# Fitting a minibinder to the core-binding domain of slr0733

A surface that mixes oily and charged side chains poses a chemical problem: a binder has to cover the nonpolar parts without cutting the charges off from water or a partner. The core-binding (CB) domain of the tyrosine recombinase slr0733, from Synechocystis sp., presented such a site, with methionine, leucine and tryptophan alongside aspartate, glutamate and arginine.

Target sequence: NNLSGLNQNILEELLRDKRSPNTRRTYAKALKDFFLTMAGEEPSPDVIAWFLSLDHFQAIAMVLRYRAELLAKDLKPATINVRLAAIKSLVNYAR

Starting minibinder, 71 residues: SWSPKLQELYRQLVEQLSKRFPNVSEKDIKKVARNLIKKNGGDELVTELYLQLVSSGKMKMRFVKKLLAQN

Structure prediction before any mutation:
């Protein structure tokens, strides 16, 4: 089992599982923004593996800090919810 | 004011950031560590997760520069 290959494939598999091109684009942008905001880089295999290695409570803490960042930018609640849904989808898909 | 645990996490962050980014001044390293803690609301668990990210060598200079730009 190649853990690097598995982690590279998870983002691609998640996005392929979305039926709508609009949903795929929205989720890709949200995940890119999440990793840029929280780790300072686009979603790479290393940073995705790091995030997916977090336990449930650790991941929630990280996501809540991301939500706080979005609230500080005065983003509308619907926009914030869509971005959080994309992150939750990544975590759920990898389980 | 930071708890004793958060003060210790700060010291460890400074140490690991200095090792990872040896060409960044100590003044800037300390600013990065303070801004990282501040951006995360002083949360001890999240700060520990960033310490893990730095110590594993996965934190990038781009993030350091972003944290330096923060007030």
């Amino acid at each position: 089992n190649n853990l690097s290959g598995l982690n590279q494939n998870i983002l691609e598999e998640l996005l392929r599982d979305k039926r709508s091109p609009n949903t795929r684009r929205t989720y890709a942008k949200a995940l890119k923004d999440f990793f840029l905001t929280m780790a300072g880089e686009e979603p790479s295999p290393d940073v995705i593996a790091w995030f997916l290695s977090l336990d449930h409570f650790q991941a929630i803490a990280m996501v809540l800090r991301y939500r706080a960042e979005l609230l500080a930018k005065d983003l509308k609640p619907a926009t914030i919810n869509v971005r959080l849904a994309a992150i939750k989808s990544l975590v759920n898909y990898a389980r | 004011s930071w708890s004793p645990k958060l003060q210790e996490l700060y010291r460890q962050l400074v140490e690991q950031l200095s090792k990872r980014f040896p060409n960044v001044s100590e003044k800037d390293i300390k600013k990065v560590a303070r801004n990282l803690i501040k951006k995360n609301g002083g949360d001890e668990l999240v700060t520990e997760l960033y310490l893990q990210l730095v110590s594993s060598g996965k934190m990038k200079m781009r993030f350091v520069k972003k944290l330096l730009a923060q007030n």

All the structures and binding outcomes here came from computation, and none was measured.

In the starting model, the binder's third helix laid Leu45, Val46, Leu49, Tyr50 and Leu53 against a target surface that included Met38, Trp50, Leu54, Gln58, Ala61 and Met62. From the second helix, Lys39 reached the target's Thr37 and Glu69. The binder's loop residues Lys58 and Lys60 lay against acidic side chains, while Phe63, in the fourth helix, covered the target from Met38 to Gly40.

Each mutant was built on and compared with the baseline, the best design up to that point. A mutation was carried forward only if it ranked higher.

1. K60N was predicted to bind far worse than the starting design. In a binder loop, Lys60 had rested against the target's Glu41, and with asparagine there the complex could not be modelled reliably. Asparagine is shorter and neutral, so the loss of reach and of positive charge beside an acidic residue was a plausible cause.

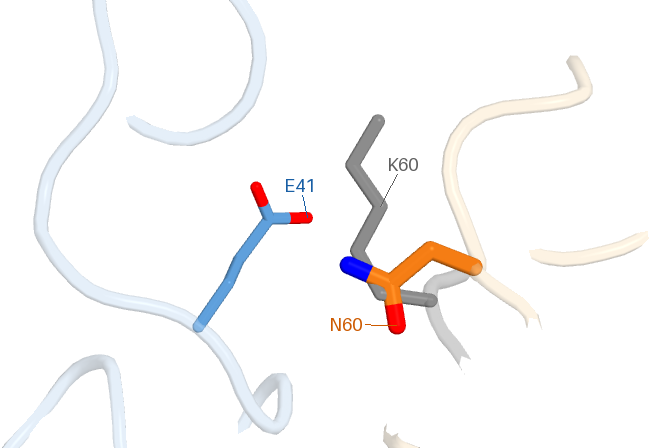
K60N beside the target's Glu41, with the old side chain in gray, the new one in orange and the target residue in blue. These views use one predicted model apiece and draw its polar contacts as dashes; the text follows the consensus of the predictions, so the two can differ.

2. F63Y also ranked far lower. The binder's Phe63 had covered the target's Met38, Ala39 and Gly40, where a helix gives way to a loop, but the mutant gave no dependable binding geometry. Tyrosine adds only a hydroxyl, which suggested that this spot lacked either the room or a hydrogen-bonding partner for it.

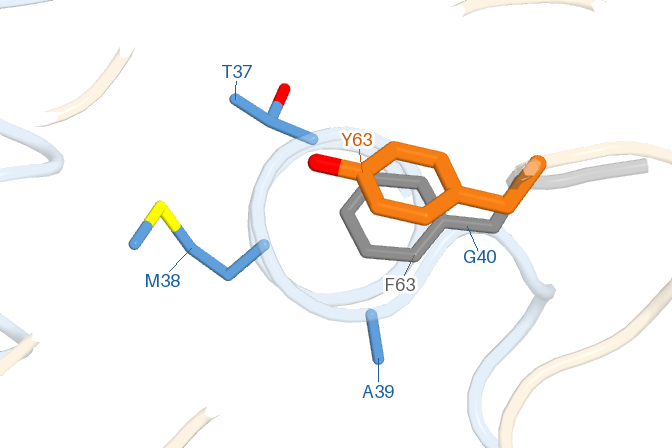
F63Y with the target's Thr37, Met38, Ala39 and Gly40.

3. K58A was expected to enhance affinity greatly, and it became the baseline. Both lysine and alanine at this binder loop position touched the target's Asp46. The gains appeared elsewhere: the binder's Lys60 formed a salt bridge with Asp46, and its Leu49 made a backbone hydrogen bond to the target's Trp50. Removing a lysine next to an aspartate might seem costly, but Lys58 had not formed a salt bridge with it. Trimming that long side chain may have let a better-placed lysine do so.

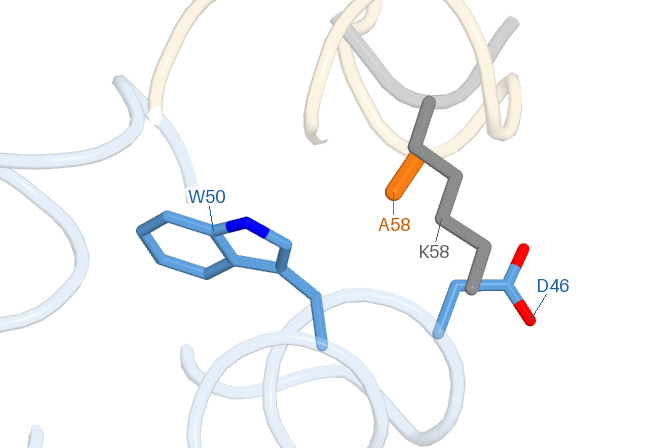
K58A shown with Asp46 and Trp50 of the target.

4. L53A was predicted to destabilize the complex severely. Leu53, on the binder's third helix, had leaned on the target's Trp50, and the alanine mutant could not be placed on the target with any certainty. A methyl group was probably too small to cover the broad indole ring.

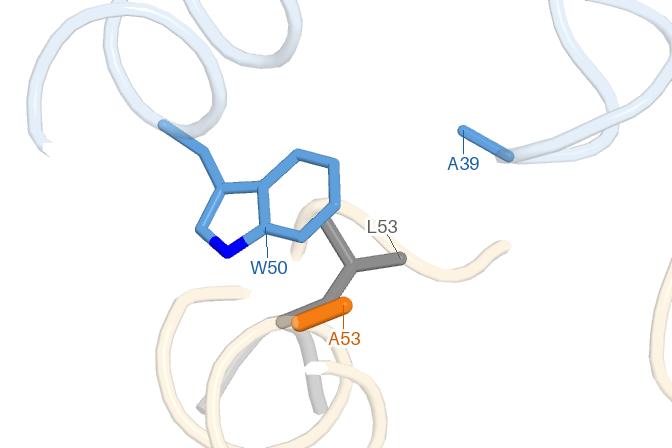
L53A next to the target's Ala39 and Trp50.

5. L53M left the ranking essentially unchanged, so leucine stayed. Methionine kept the contact with the target's Trp50 and also reached Ala39, while the binder's Ala58 shifted its contact from Asp46 to Trp50. Taken with the alanine result, this suggested that position 53 needed a sizeable nonpolar side chain but allowed some freedom in its shape.

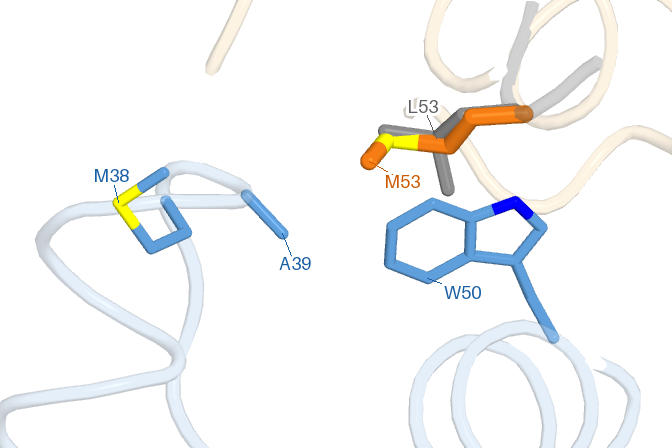
L53M among the target's Met38, Ala39 and Trp50.

6. N40A was computed to be favorable and joined K58A in the baseline. Asn40, on the binder's second helix, had made a backbone hydrogen bond to the target's Arg65 in the starting model, but after K58A it only grazed Arg65 and Met38. With alanine that bond returned, and the binder's Val46 gained a contact with the target's Met62. Since the bond ran through the backbone, the benefit was probably indirect, perhaps because a small, helix-favoring residue let this segment settle more closely.

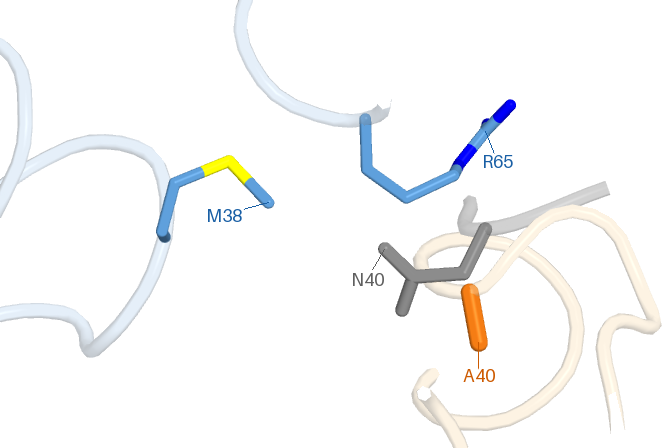
N40A with Met38 and Arg65 of the target.

7. G41Y ranked far below the new baseline. Gly41, in a binder loop, had only brushed the target's Arg65. Tyrosine lay against both Arg65 and Ala68, but the binder's Lys39 lost the backbone hydrogen bond to Arg65 that it made in the baseline. Glycine can adopt backbone angles that other residues find costly, so the added contact may have come at the price of a distorted loop.

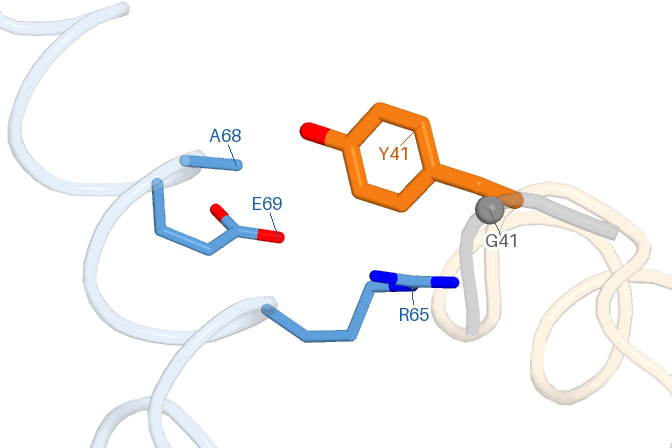
G41Y alongside the target's Arg65, Ala68 and Glu69.

8. Y50V was expected to reduce affinity sharply. On the binder's third helix, Tyr50 had nestled against the target's Met38 and Met62 and hydrogen-bonded to the backbone of Met38. The valine mutant yielded no trustworthy model of the complex. Valine is nonpolar, but it is short, has no hydroxyl and suits helices only modestly, and any of these could have mattered.

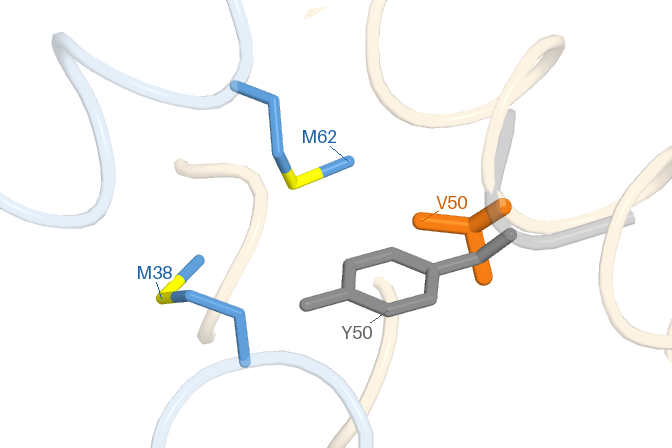
Y50V laid onto the earlier design's pose, with the target's Met38 and Met62.

9. K39H was predicted to bind worse. Like the lysine it replaced on the binder's second helix, histidine hydrogen-bonded to the backbone of the target's Thr37 and, through its own backbone, to Arg65. However, the salt bridge to Glu69 disappeared, and the binder's Tyr50 lost touch with the target's Met62. Histidine is shorter and mostly uncharged at neutral pH, which likely made it a poorer partner for glutamate.

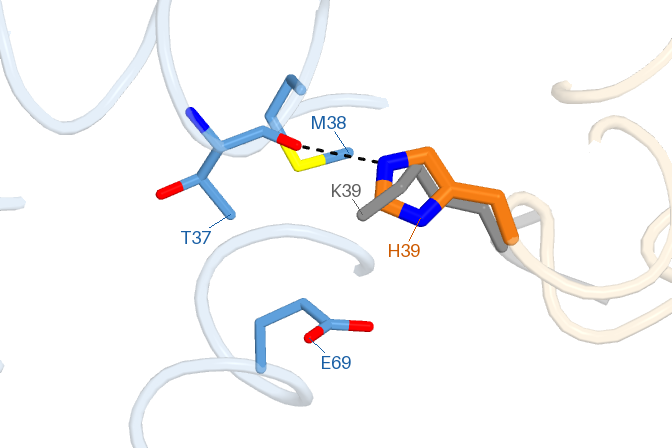
K39H near Thr37, Met38 and Glu69 of the target.

10. R62N was computed to be roughly neutral and was not kept. In the baseline, Arg62 on the binder's fourth helix formed a salt bridge with the target's Glu41, whereas asparagine merely skimmed Gly40. Ion pairs that remain exposed to water often contribute little, which could explain why this one seemed dispensable.

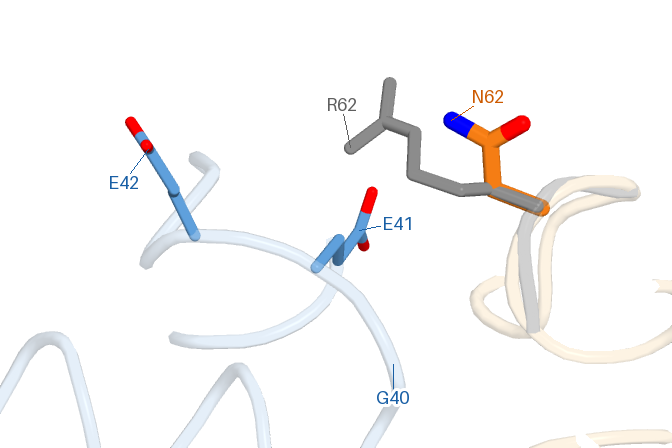
R62N with the target's Gly40, Glu41 and Glu42.

11. Q52K ranked about level with the baseline, which retained glutamine. From the binder's third helix, Gln52 had made only glancing contact with the target's Trp50, Leu54 and Gln58. Lysine lay against Trp50 and hydrogen-bonded to Ser53. These contacts looked like gains and did not explain why the ranking stood still.

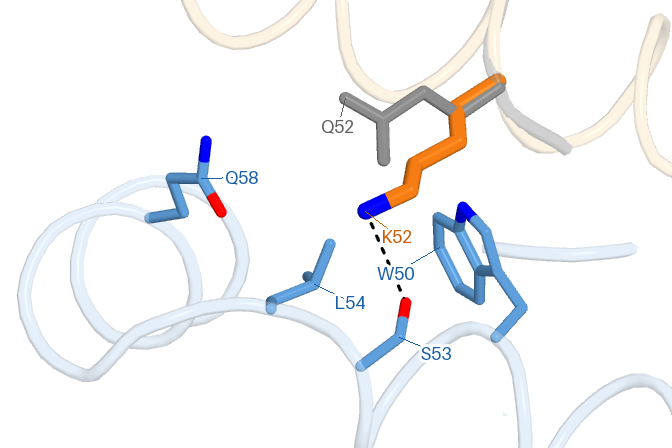
Q52K and the target's Trp50, Ser53, Leu54 and Gln58.

12. Y50D was computed to be highly unfavorable. Without the binder's tyrosine to engage the target's Met38 and Met62, there was again no convincing bound arrangement. Aspartate would bring a negative charge to a methionine-lined surface. Since both a small nonpolar residue and a small charged one fared badly, the site appeared to need the ring, the hydroxyl or both.

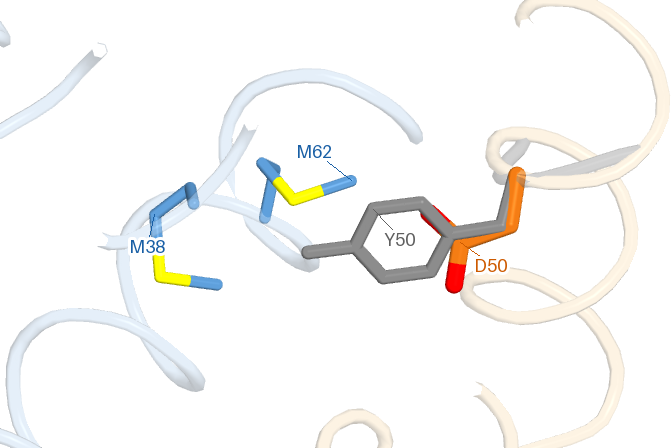
Y50D superimposed on the earlier design's pose, beside the target's Met38 and Met62.

13. L49E was predicted to destabilize the complex strongly. Leu49, on the binder's third helix, had sat against the target's Leu54, Gln58 and Met62, with a backbone hydrogen bond to Trp50. Glutamate made none of these contacts and touched the target's Leu64 instead, which pointed to a shifted binding position. The original patch probably could not offset the cost of stripping water from a carboxylate.

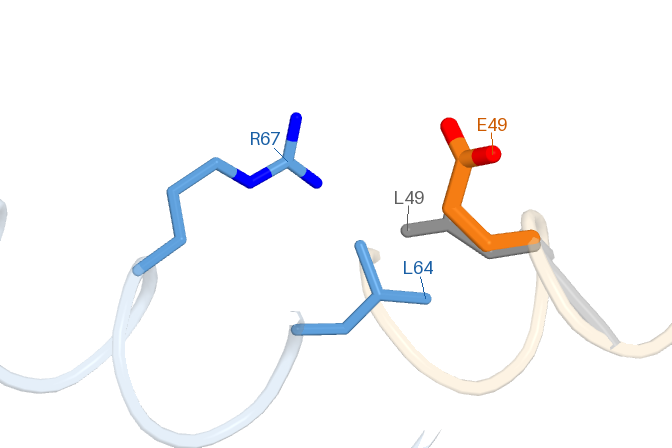
L49E with the old binder laid onto the new pose, showing the target's Leu64 and Arg67.

14. Q52N made little difference to predicted affinity and was set aside. Where the binder's glutamine had lightly touched the target's Trp50, Leu54 and Gln58, asparagine formed a hydrogen bond to Trp50. Meanwhile the binder's Leu49 lost its backbone bond to that same tryptophan, so the gain and loss may have cancelled. Glutamine, lysine and asparagine all fared alike here, as might be expected at the rim of an interface.

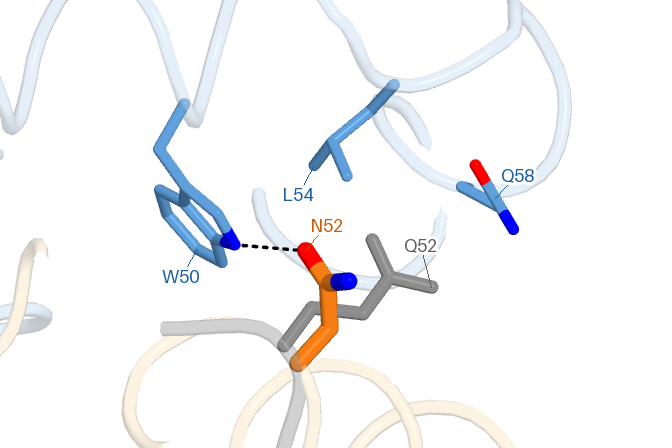
Q52N shown with Trp50, Leu54 and Gln58 of the target.

15. A40W was expected to reduce affinity by a wide margin. The binder's Ala40 had made a backbone hydrogen bond to the target's Arg65, and with tryptophan the binder's placement became uncertain. Alanine had outranked asparagine and now far outranked tryptophan, an order consistent with tight space at this point on the second helix.

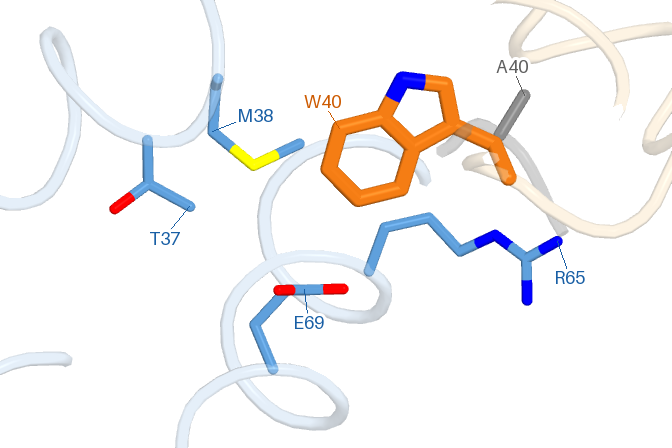
A40W with the target's Thr37, Met38, Arg65 and Glu69.

16. K39Q ranked lower than the baseline. Glutamine preserved the hydrogen bonds to the target's Thr37 and Arg65 but gave up the salt bridge to Glu69, and the binder's Tyr50 again parted from the target's Met62. The match with histidine supported a role for lysine's positive charge, although neither mutant separated the lost salt bridge from the lost packing.

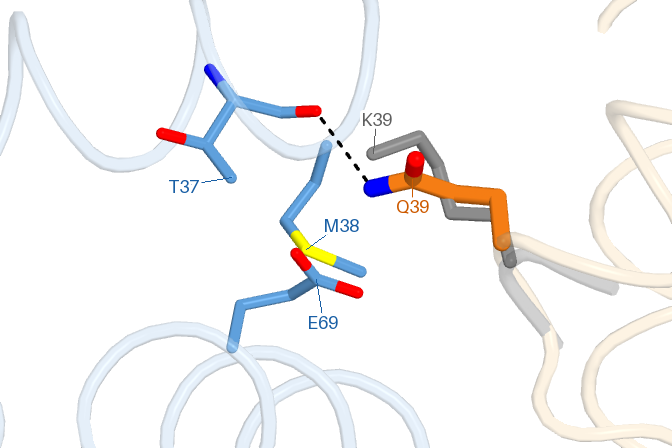
K39Q beside the target's Thr37, Met38 and Glu69.

The best design of the series carried K58A and N40A. It was predicted to bind far better than the starting design, and its interface was modelled with confidence.

Final sequence: SWSPKLQELYRQLVEQLSKRFPNVSEKDIKKVARNLIKKAGGDELVTELYLQLVSSGAMKMRFVKKLLAQN

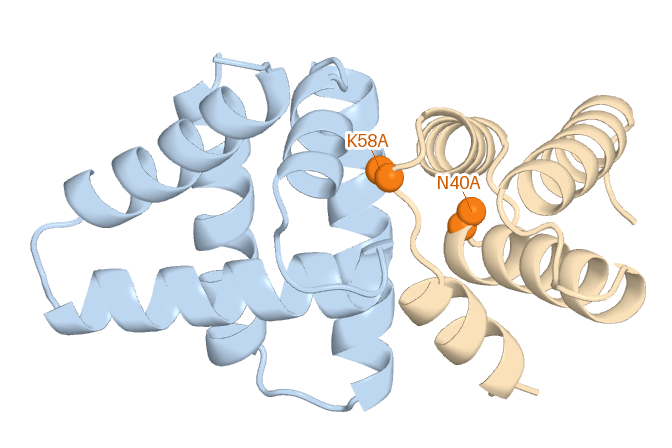
The whole final complex, with the target in pale blue, the binder in pale orange and the side chains changed by N40A and K58A as orange spheres.

For this target, the predictions favored a nonpolar core on the binder's third helix: leucine at 49 against the target's Leu54, Gln58 and Met62, tyrosine at 50 against Met38 and Met62, and leucine or methionine at 53 against Trp50. The binder's Leu45 and Val46 extended that face but were never varied. On the fourth helix, position 63 strongly preferred phenylalanine to tyrosine.

Around the core, the predictions favored lysines at binder positions 39 and 60, paired in the final model with the target's Glu69 and Asp46. Nearby, they favored small residues, with alanine at 40 and 58 and glycine at 41, while positions 52 and 62 tolerated the polar replacements tried. The changes to avoid, by these predictions, were shrinking the core side chains, putting a negative charge among them, adding bulk at 40 or 41, and replacing either paired lysine with a neutral residue.